# Shaping a minibinder against an Idiomarina lipoprotein

The starting design is a 67-residue minibinder that lays its second helix, with the loops at either end, against an ABC-type transport auxiliary lipoprotein component domain-containing protein from Idiomarina.

Starting binder: SLTKEEKIEMKMAAVREFLKEAKKNGEIPNSSIAMFAAEDFLDEHREYDDVDLTDEQKRKIVKDVMS

Target: MKIKNVLAGSVSLAALFLAGCSSQSYNITQYRLPHLSQSVDAICPASQRSIVVGEAASKMGIQIQQDETRWHTAKQHRWSTPLSNQLQRSIQRLMLNDDCTGLLTVTIEDFYGSYNSHAVIAGHWQYEMENSANTVSGAFTEKVPLKADGYAALVNALDEAWLHSMDTISLSVNSMSGD

This is the structural model for those sequences.
């Protein structure tokens, strides 16, 4: 009945997260960014708002920074649709200078839970003004503390960090282009 | 047969032993990572899956182990 310490050696967090090929049934939890649960139509077309997600942030499993150098991709806590699709839906709700003109491209490089209990989103943006050779660009980093431990709290904090990211990008673009 | 309370106690003991071993091996540096690890462990180890640990029960284990 009770088989304790079947693995009497070192148990690494990475090994447990990668779980062996045992034919065990897994409970998979899927997440959507909370602000997307409200049915809101796109304001701007995809031709004017674009999300690019870097390879580290493109994984379906939620990303956790285990320590300064090690990373874990969750196996049972996953995005319900790719982050690129979710963020694309989100960015198409963003007007710049009360307008949809121009092309904003946001490249997501980081989208994870830090070992210091923060949601971290980082990347860069580029804005190509309509009918102009003018292009402005910038970088952004948003860090939002988790209100509790665990994946559900991390998703809520990532949602908040993304909303802040859009605000920061909007302010930067409007300042650089709206004059 | 085991009561719900006995199943909960066995789950809590299993998580506690897992976290103690992970801490000893340097795999969980703090309570935040320990909580992610506890949730992953419970999802991978579905013994007594007719009972679930509450967030408070998981937090208590994490606090006890990581203190």
């Amino acid at each position: 009945m009770k088989i304790k310490n079947v693995l009497a050696g070192s148990v690494s967090l990475a090994a447990l997260f990668l779980a062996g090929c045992s034919s065990q049934s897994y409970n998979i939890t899927q997440y959507r960014l909370p602000h997307l649960s409200q049915s809101v139509d796109a304001i701007c077309p995809a031709s004017q708002r674009s999300i690019v997600v870097g390879e580290a942030a493109s994984k379906m499993g939620i990303q956790i920074q285990q320590d300064e150098t090690r990373w874990h991709t969750a196996k049972q806590h996953r995005w319900s649709t790719p982050l690129s699709n979710q963020l694309q839906r989100s960015i198409q709700r963003l007007m710049l200078n009360d307008d949809c003109t121009g092309l904003l491209t946001v490249t997501i490089e980081d989208f994870y839970g830090s070992y210091n209990s923060h949601a971290v989103i980082a990347g860069h943006w580029q804005y190509e003004m309509e009918n102009s050779a003018n292009t402005v660009s910038g970088a952004f980093t948003e860090k939002v503390p988790l209100k509790a431990d665990g994946y559900a709290a991390l998703v809520n904090a990532l949602d908040e960090a993304w909303l802040h990211s859009m605000d920061t990008i909007s302010l930067s673009v409007n300042s650089m282009s709206g004059d | 047969s085991l009561t719900k309370e006995e199943k909960i106690e066995m789950k809590m003991a299993a998580v506690r032993e897992f976290l103690k071993e992970a801490k000893k091996n340097g795999e969980i540096p703090n309570s935040s990572i320990a909580m992610f690890a506890a949730e992953d462990f419970l999802d991978e180890h579905r013994e007594y899956d007719d009972v679930d640990l509450t967030d408070e029960q998981k937090r208590k284990i994490v606090k006890d182990v990581m203190s």

At the middle of that helix, the binder's Phe36 nestles among target residues Ile64, Gly150, Tyr151 and Leu154. The binder's Glu39 hydrogen-bonds to the backbone of target Tyr151, and its Asp40 to target His72 and Tyr151. Toward one end, binder residues Asn30 and Ile33 meet target Tyr115; toward the other, binder residues Asp43 and Arg46 reach target Gln76 and Asn27, respectively.

All structures and binding changes here come from computation, not measurement.

## Along the binding helix

What happens if we change proline 29 to isoleucine, in the binder loop leading into the helix? Predicted affinity rises, and the edit is kept. Proline only grazes target Gln66, whereas isoleucine rests against target Asp67 and Tyr115 in a shifted pose. A branched hydrocarbon probably reaches surface that the compact proline ring leaves uncovered.

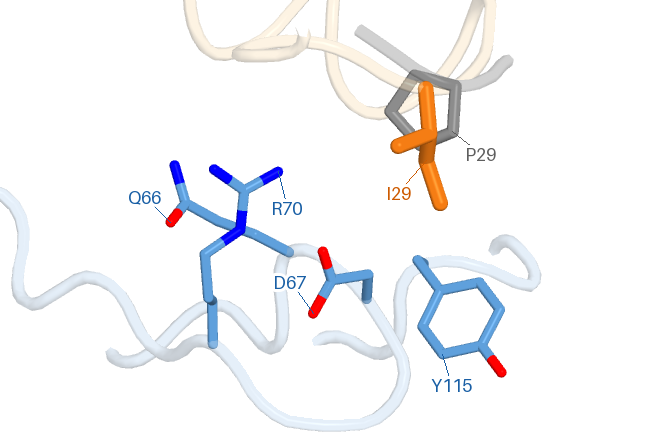
Proline 29 to isoleucine near Gln66, Asp67 and Tyr115, with the old side chain gray, the new one orange and target residues blue. These views use one predicted model apiece and draw its polar contacts as dashes; only those that persist from model to model count as bonds in the text.

Building on that, how does the binder fare with serine 32 to threonine and aspartate 49 to serine together? The pair is predicted to be advantageous, and both edits carry forward. Threonine keeps serine's hydrogen bond to target Ser117 and adds close contact with Tyr115 and Ser117, while loop position 49 has no lasting contact in either form. The extra methyl group is the likelier explanation, but this round cannot separate the edits.

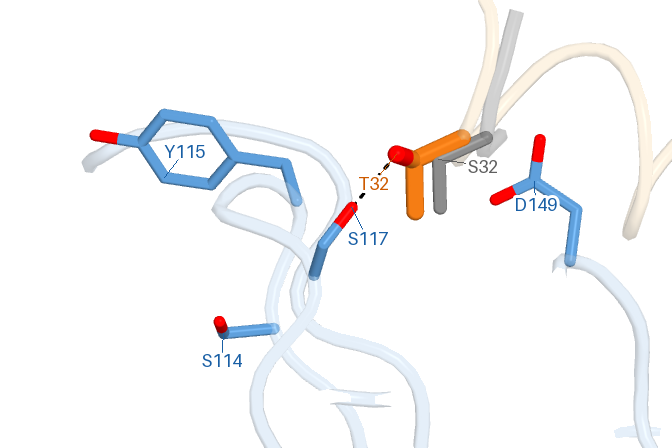
Serine 32 to threonine, beside target Ser114, Tyr115, Ser117 and Asp149.

What about phenylalanine 36 to valine, in the middle of the helix? Predicted binding is much weaker than for the best design so far, so phenylalanine stays. Valine still touches target Ile64 and Tyr151 but loses Gly150 and Leu154. The pose shifts, and new contacts, including a salt bridge from binder Glu44 to target Lys75, come with losses at binder Thr32 and Asp43. Hydrophobic character alone seems insufficient without the reach of the ring.

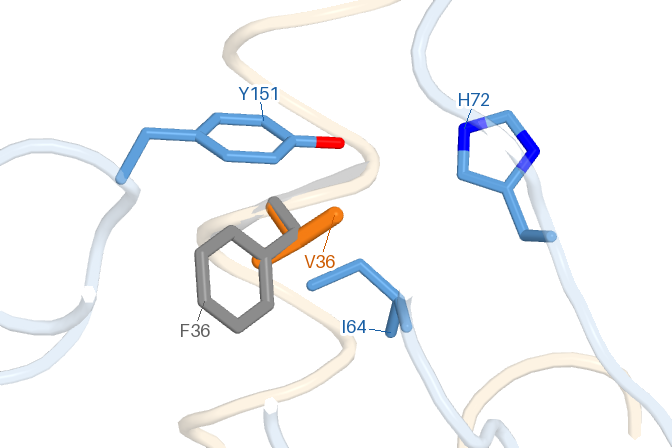
Phenylalanine 36 to valine near target Ile64, His72 and Tyr151, with the old binder laid onto the new pose.

And if the edit is phenylalanine 36 to lysine? It is predicted to be severely damaging and is dropped. The variant cannot be placed reliably, so its contacts are unknown. A reasonable inference is that a charged amine is poorly suited to the largely nonpolar pocket around the ring.

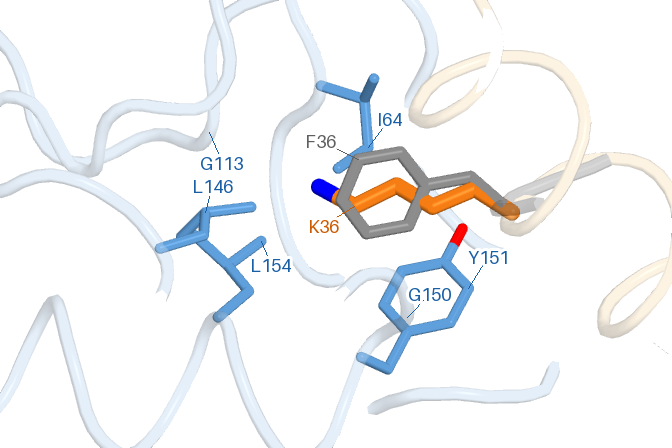
Phenylalanine 36 to lysine, laid onto the earlier pose among target Ile64, Gly150, Tyr151 and Leu154.

Back near the start of the helix, what does threonine 32 to histidine do? Predicted affinity falls, and threonine remains. Histidine touches target Ser117 and hydrogen-bonds to Asp149, but gives up the Tyr115 contact and the hydrogen bond to Ser117. The pose also moves, and binder Asp43 no longer leans on target Asn27. In this setting, the new bond apparently does not repay the losses.

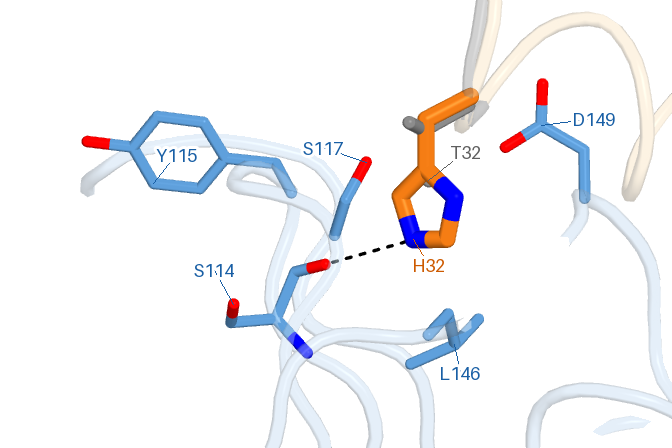
Threonine 32 to histidine near target Tyr115, Ser117 and Asp149, with the old binder laid onto the new pose.

At the other end of the helix, what follows from aspartate 43 to alanine? The edit is predicted to stabilize the complex and joins the best design so far. Aspartate touches target Asn27 and Gln76, hydrogen-bonds to His77 and shares a backbone hydrogen bond with Asn27; alanine retains only the Gln76 contact. The contacts do not explain the gain. Alanine's preference for helices may contribute, as may avoiding the cost of stripping water from a charge.

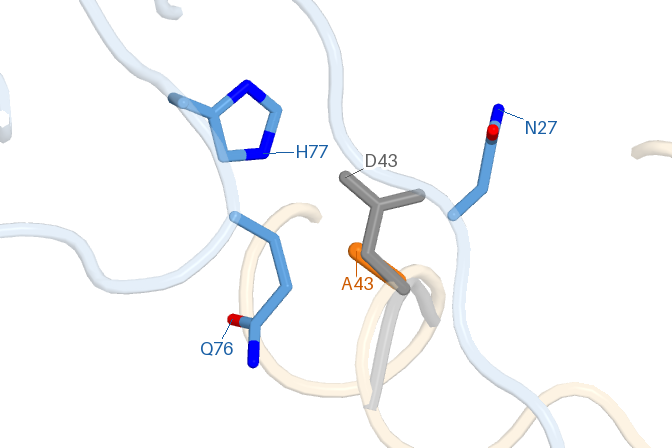
Aspartate 43 to alanine near target Asn27, Gln76 and His77, with the old binder laid onto the new pose.

## The binding helix and its surroundings

In the loop after the helix, what comes of pairing arginine 46 to proline with tyrosine 48 to phenylalanine? The pair is predicted to be tolerated, with no clear gain, and is not kept. Arginine lies against target Tyr26 and Asn27, while proline merely brushes Ser25 in a shifted pose. Neither aromatic residue at 48 holds a contact. The arginine's contacts therefore look dispensable, at least in this combination.

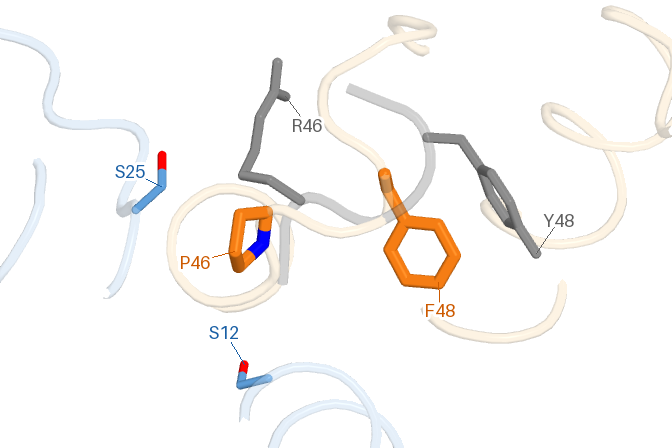
Arginine 46 to proline and tyrosine 48 to phenylalanine, with target Ser12 and Ser25 and the old binder laid onto the new pose.

How does the binder's first helix respond to glutamate 21 to isoleucine? Predicted binding is about the same, so glutamate stays. It only skims target Ser10, and isoleucine finds no steady partner, which suggests that the added hydrophobic surface goes unused.

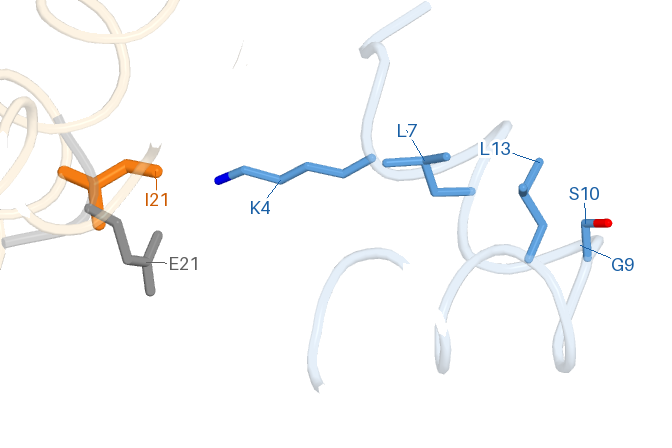
Glutamate 21 to isoleucine, with target Leu7, Ser10 and Leu13.

Earlier in that helix, what is the effect of methionine 10 to lysine? The edit is predicted to be harmless, though it is not adopted. Neither side chain engages the target consistently, so the new charge can presumably remain in water.

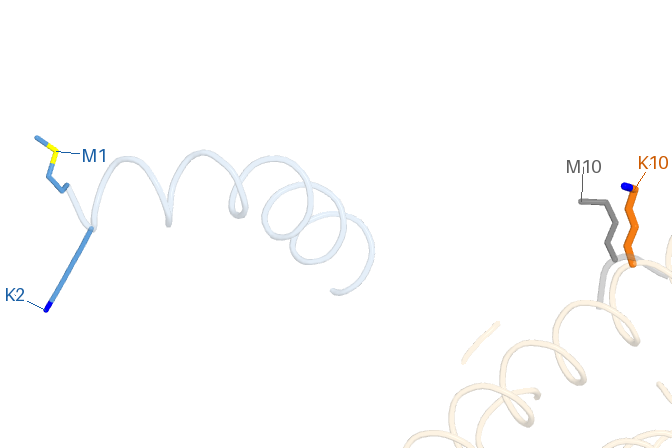
Methionine 10 to lysine, with target Met1 and Lys2.

What if glutamate 39 to arginine, on the binding helix, comes with glutamate 47 to glutamine in the following loop? Together they are predicted to destabilize the complex greatly, and both are discarded. Binder Glu39 normally fits against target Gly150 and Tyr151 and hydrogen-bonds to the latter's backbone, while binder Glu47 has no regular partner. The variant yields no trustworthy pose. Suspicion falls on arginine, whose side chain cannot accept a hydrogen bond as glutamate does, but neither edit is tested alone.

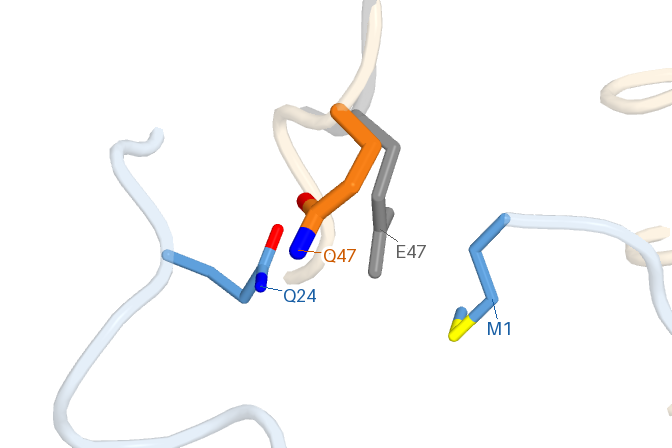
Glutamate 47 to glutamine, laid onto the earlier pose with target Met1 and Gln24.

Where does glutamate 17 to serine, in the first helix, leave us? Predicted affinity is essentially unchanged, and the edit is set aside. Neither residue makes sustained contact with the target, so the interface probably has little use for length or charge here.

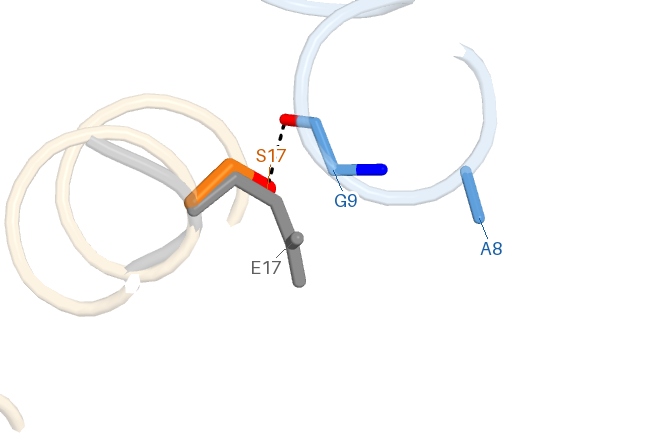
Glutamate 17 to serine, with target Ala8 and Gly9 and the old binder laid onto the new pose.

What should we expect from glutamate 39 to tryptophan? Predicted affinity falls sharply, and glutamate is retained. Tryptophan still lies against target Gly150 and Tyr151 and even reaches His77, but the hydrogen bond to the Tyr151 backbone disappears. This suggests that a well-placed acceptor matters more here than extra contact area.

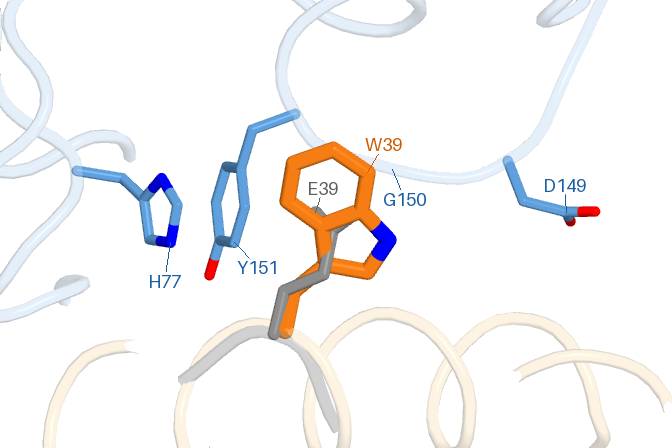
Glutamate 39 to tryptophan, beside target His77, Gly150 and Tyr151.

How does threonine 32 to tyrosine compare with the best design so far? It is predicted to be very harmful and goes no further. Threonine at this stage touches target Tyr115 and Ser117, without a steady hydrogen bond. Tyrosine keeps those neighbours, adds target Ser114 and Leu146, and hydrogen-bonds to the Ser114 backbone, while binder Glu39 loses contact with target Gly150. These contacts hardly explain so large a drop, though the bulky ring may disturb how the helix sits.

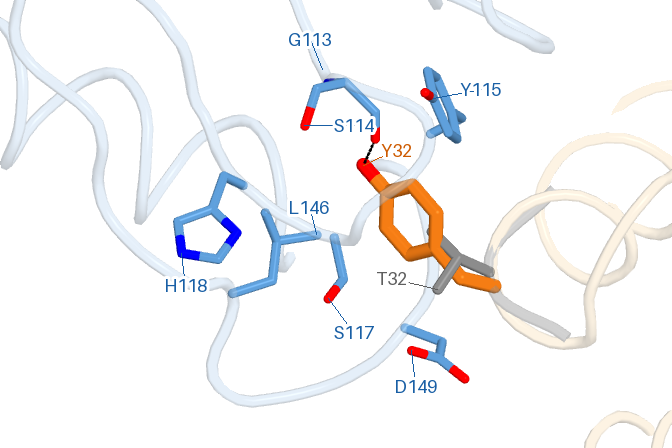
Threonine 32 to tyrosine, among target Ser114, Tyr115, Ser117 and Leu146.

## The flanking helices and the Tyr115 side of the interface

Returning to the first helix, what does glutamate 21 to leucine bring? The edit is predicted to be neutral and is left behind. Glutamate's glancing contact with target Ser10 goes, and leucine establishes nothing in its place. As with isoleucine, a hydrophobic side chain seems to find nothing to grip.

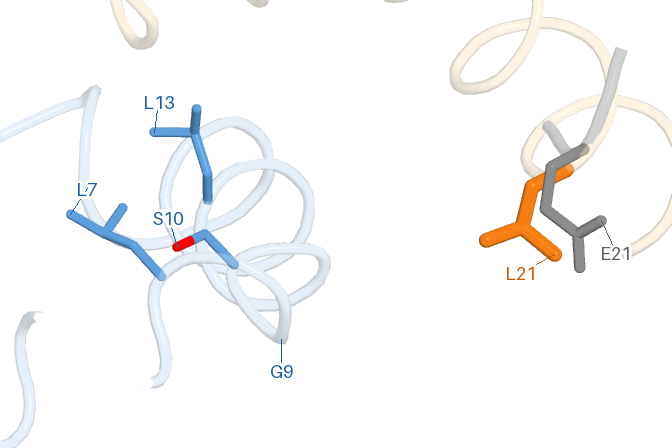
Glutamate 21 to leucine, with target Leu7, Gly9, Ser10 and Leu13.

What happens with asparagine 30 to leucine, in the loop before the binding helix? Predicted binding is far weaker, so asparagine stays. Leucine is similar in size and touches target Tyr115, but cannot reproduce asparagine's hydrogen bond to that residue's backbone. Binder Gly26 also loses its backbone hydrogen bond to target Arg70, and binder Ile29 leaves target Asp67 and Tyr115. Gains at binder Thr32 and Ala43 do not compensate. Asparagine appears to hold the whole loop in position.

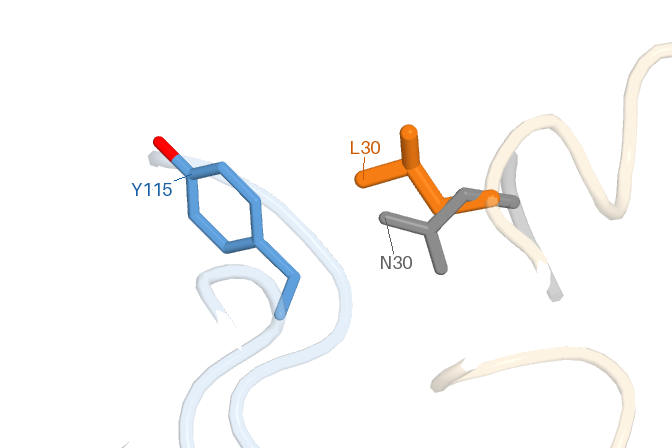
Asparagine 30 to leucine, beside target Tyr115.

In the binder's third helix, how does arginine 59 to glutamine fare? Predicted affinity holds roughly level, and the edit is not taken up. Neither residue has a persistent target contact, consistent with this charge contributing little to the interface.

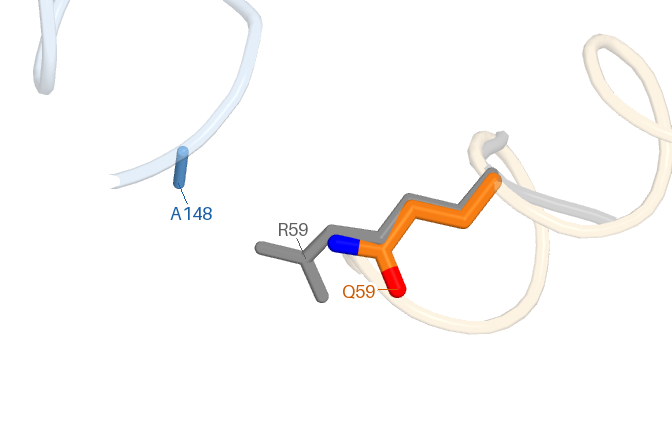
Arginine 59 to glutamine, with target Ala148.

What of methionine 10 to leucine, in the first helix? It is predicted to be tolerated without benefit, so methionine remains. Leucine, like methionine and lysine, forms no stable contact, and the position appears indifferent among them.

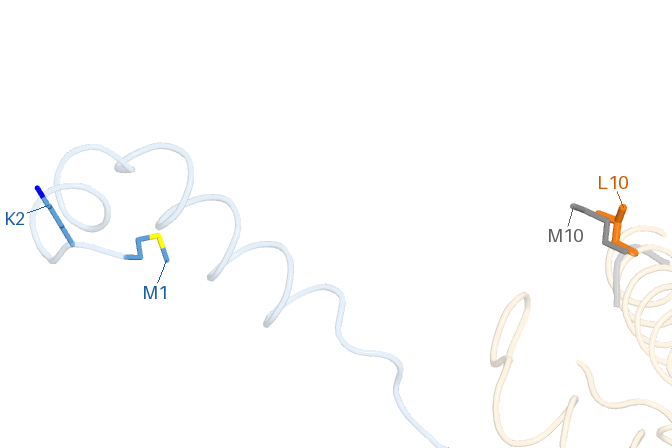
Methionine 10 to leucine, with target Met1 and Lys2.

What results from combining methionine 10 to lysine with threonine 32 to histidine? Predicted binding is about equal to that of the best design so far, and the pair is not kept. Position 10 still has no steady contact, while histidine again trades target Tyr115 for a hydrogen bond to Asp149 and stays against Ser117. Histidine alone is predicted to be harmful in its earlier round, but the binder now also carries Ala43 and Lys10. Its cost may depend on that background, though the contacts do not show why.

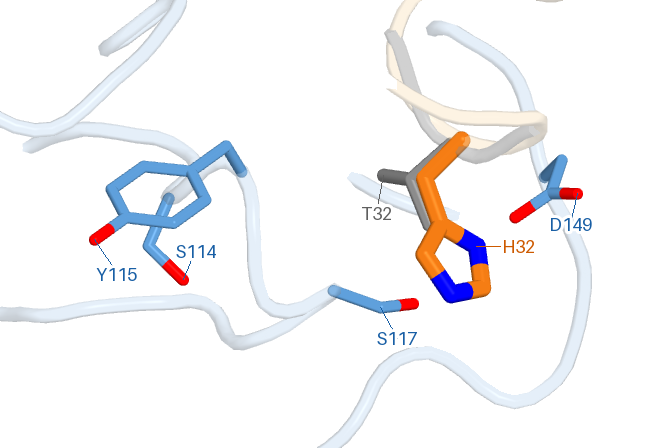
Threonine 32 to histidine, beside target Ser114, Tyr115, Ser117 and Asp149.

## The whole interface

The best design overall carries proline 29 to isoleucine, serine 32 to threonine, aspartate 43 to alanine and aspartate 49 to serine. Its predicted binding is much stronger than that of the start, and its interface is modelled with confidence.

Final binder: SLTKEEKIEMKMAAVREFLKEAKKNGEIINSTIAMFAAEDFLAEHREYSDVDLTDEQKRKIVKDVMS

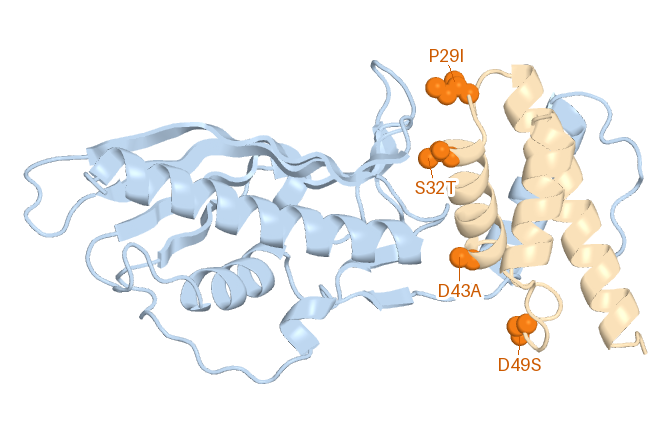
The final complex, with the target pale blue, the binder pale orange and side chains that differ from the start as orange spheres.

What, then, does this target want from a binder? The predictions favor a large nonpolar ring at position 36, filling the pocket of target Ile64, Gly150, Tyr151 and Leu154. On either side, they favor polar side chains that hydrogen-bond to the target's backbone: asparagine at 30 for Tyr115 and glutamate at 39 for Tyr151. Around these anchors they prefer hydrophobic isoleucine at 29, a compact residue such as threonine at 32, and alanine over aspartate at 43. Binder Ile33, Met35 and Asp40 also sit in the interface, though no round tests them.

The predictions argue against shrinking or charging position 36, putting a ring as large as tyrosine at 32, or exchanging the hydrogen bonds at 30 and 39 for hydrophobic contact. They offer little reward for the edits tried at 10, 17, 21 and 59, which lie at or beyond the edge of the interface.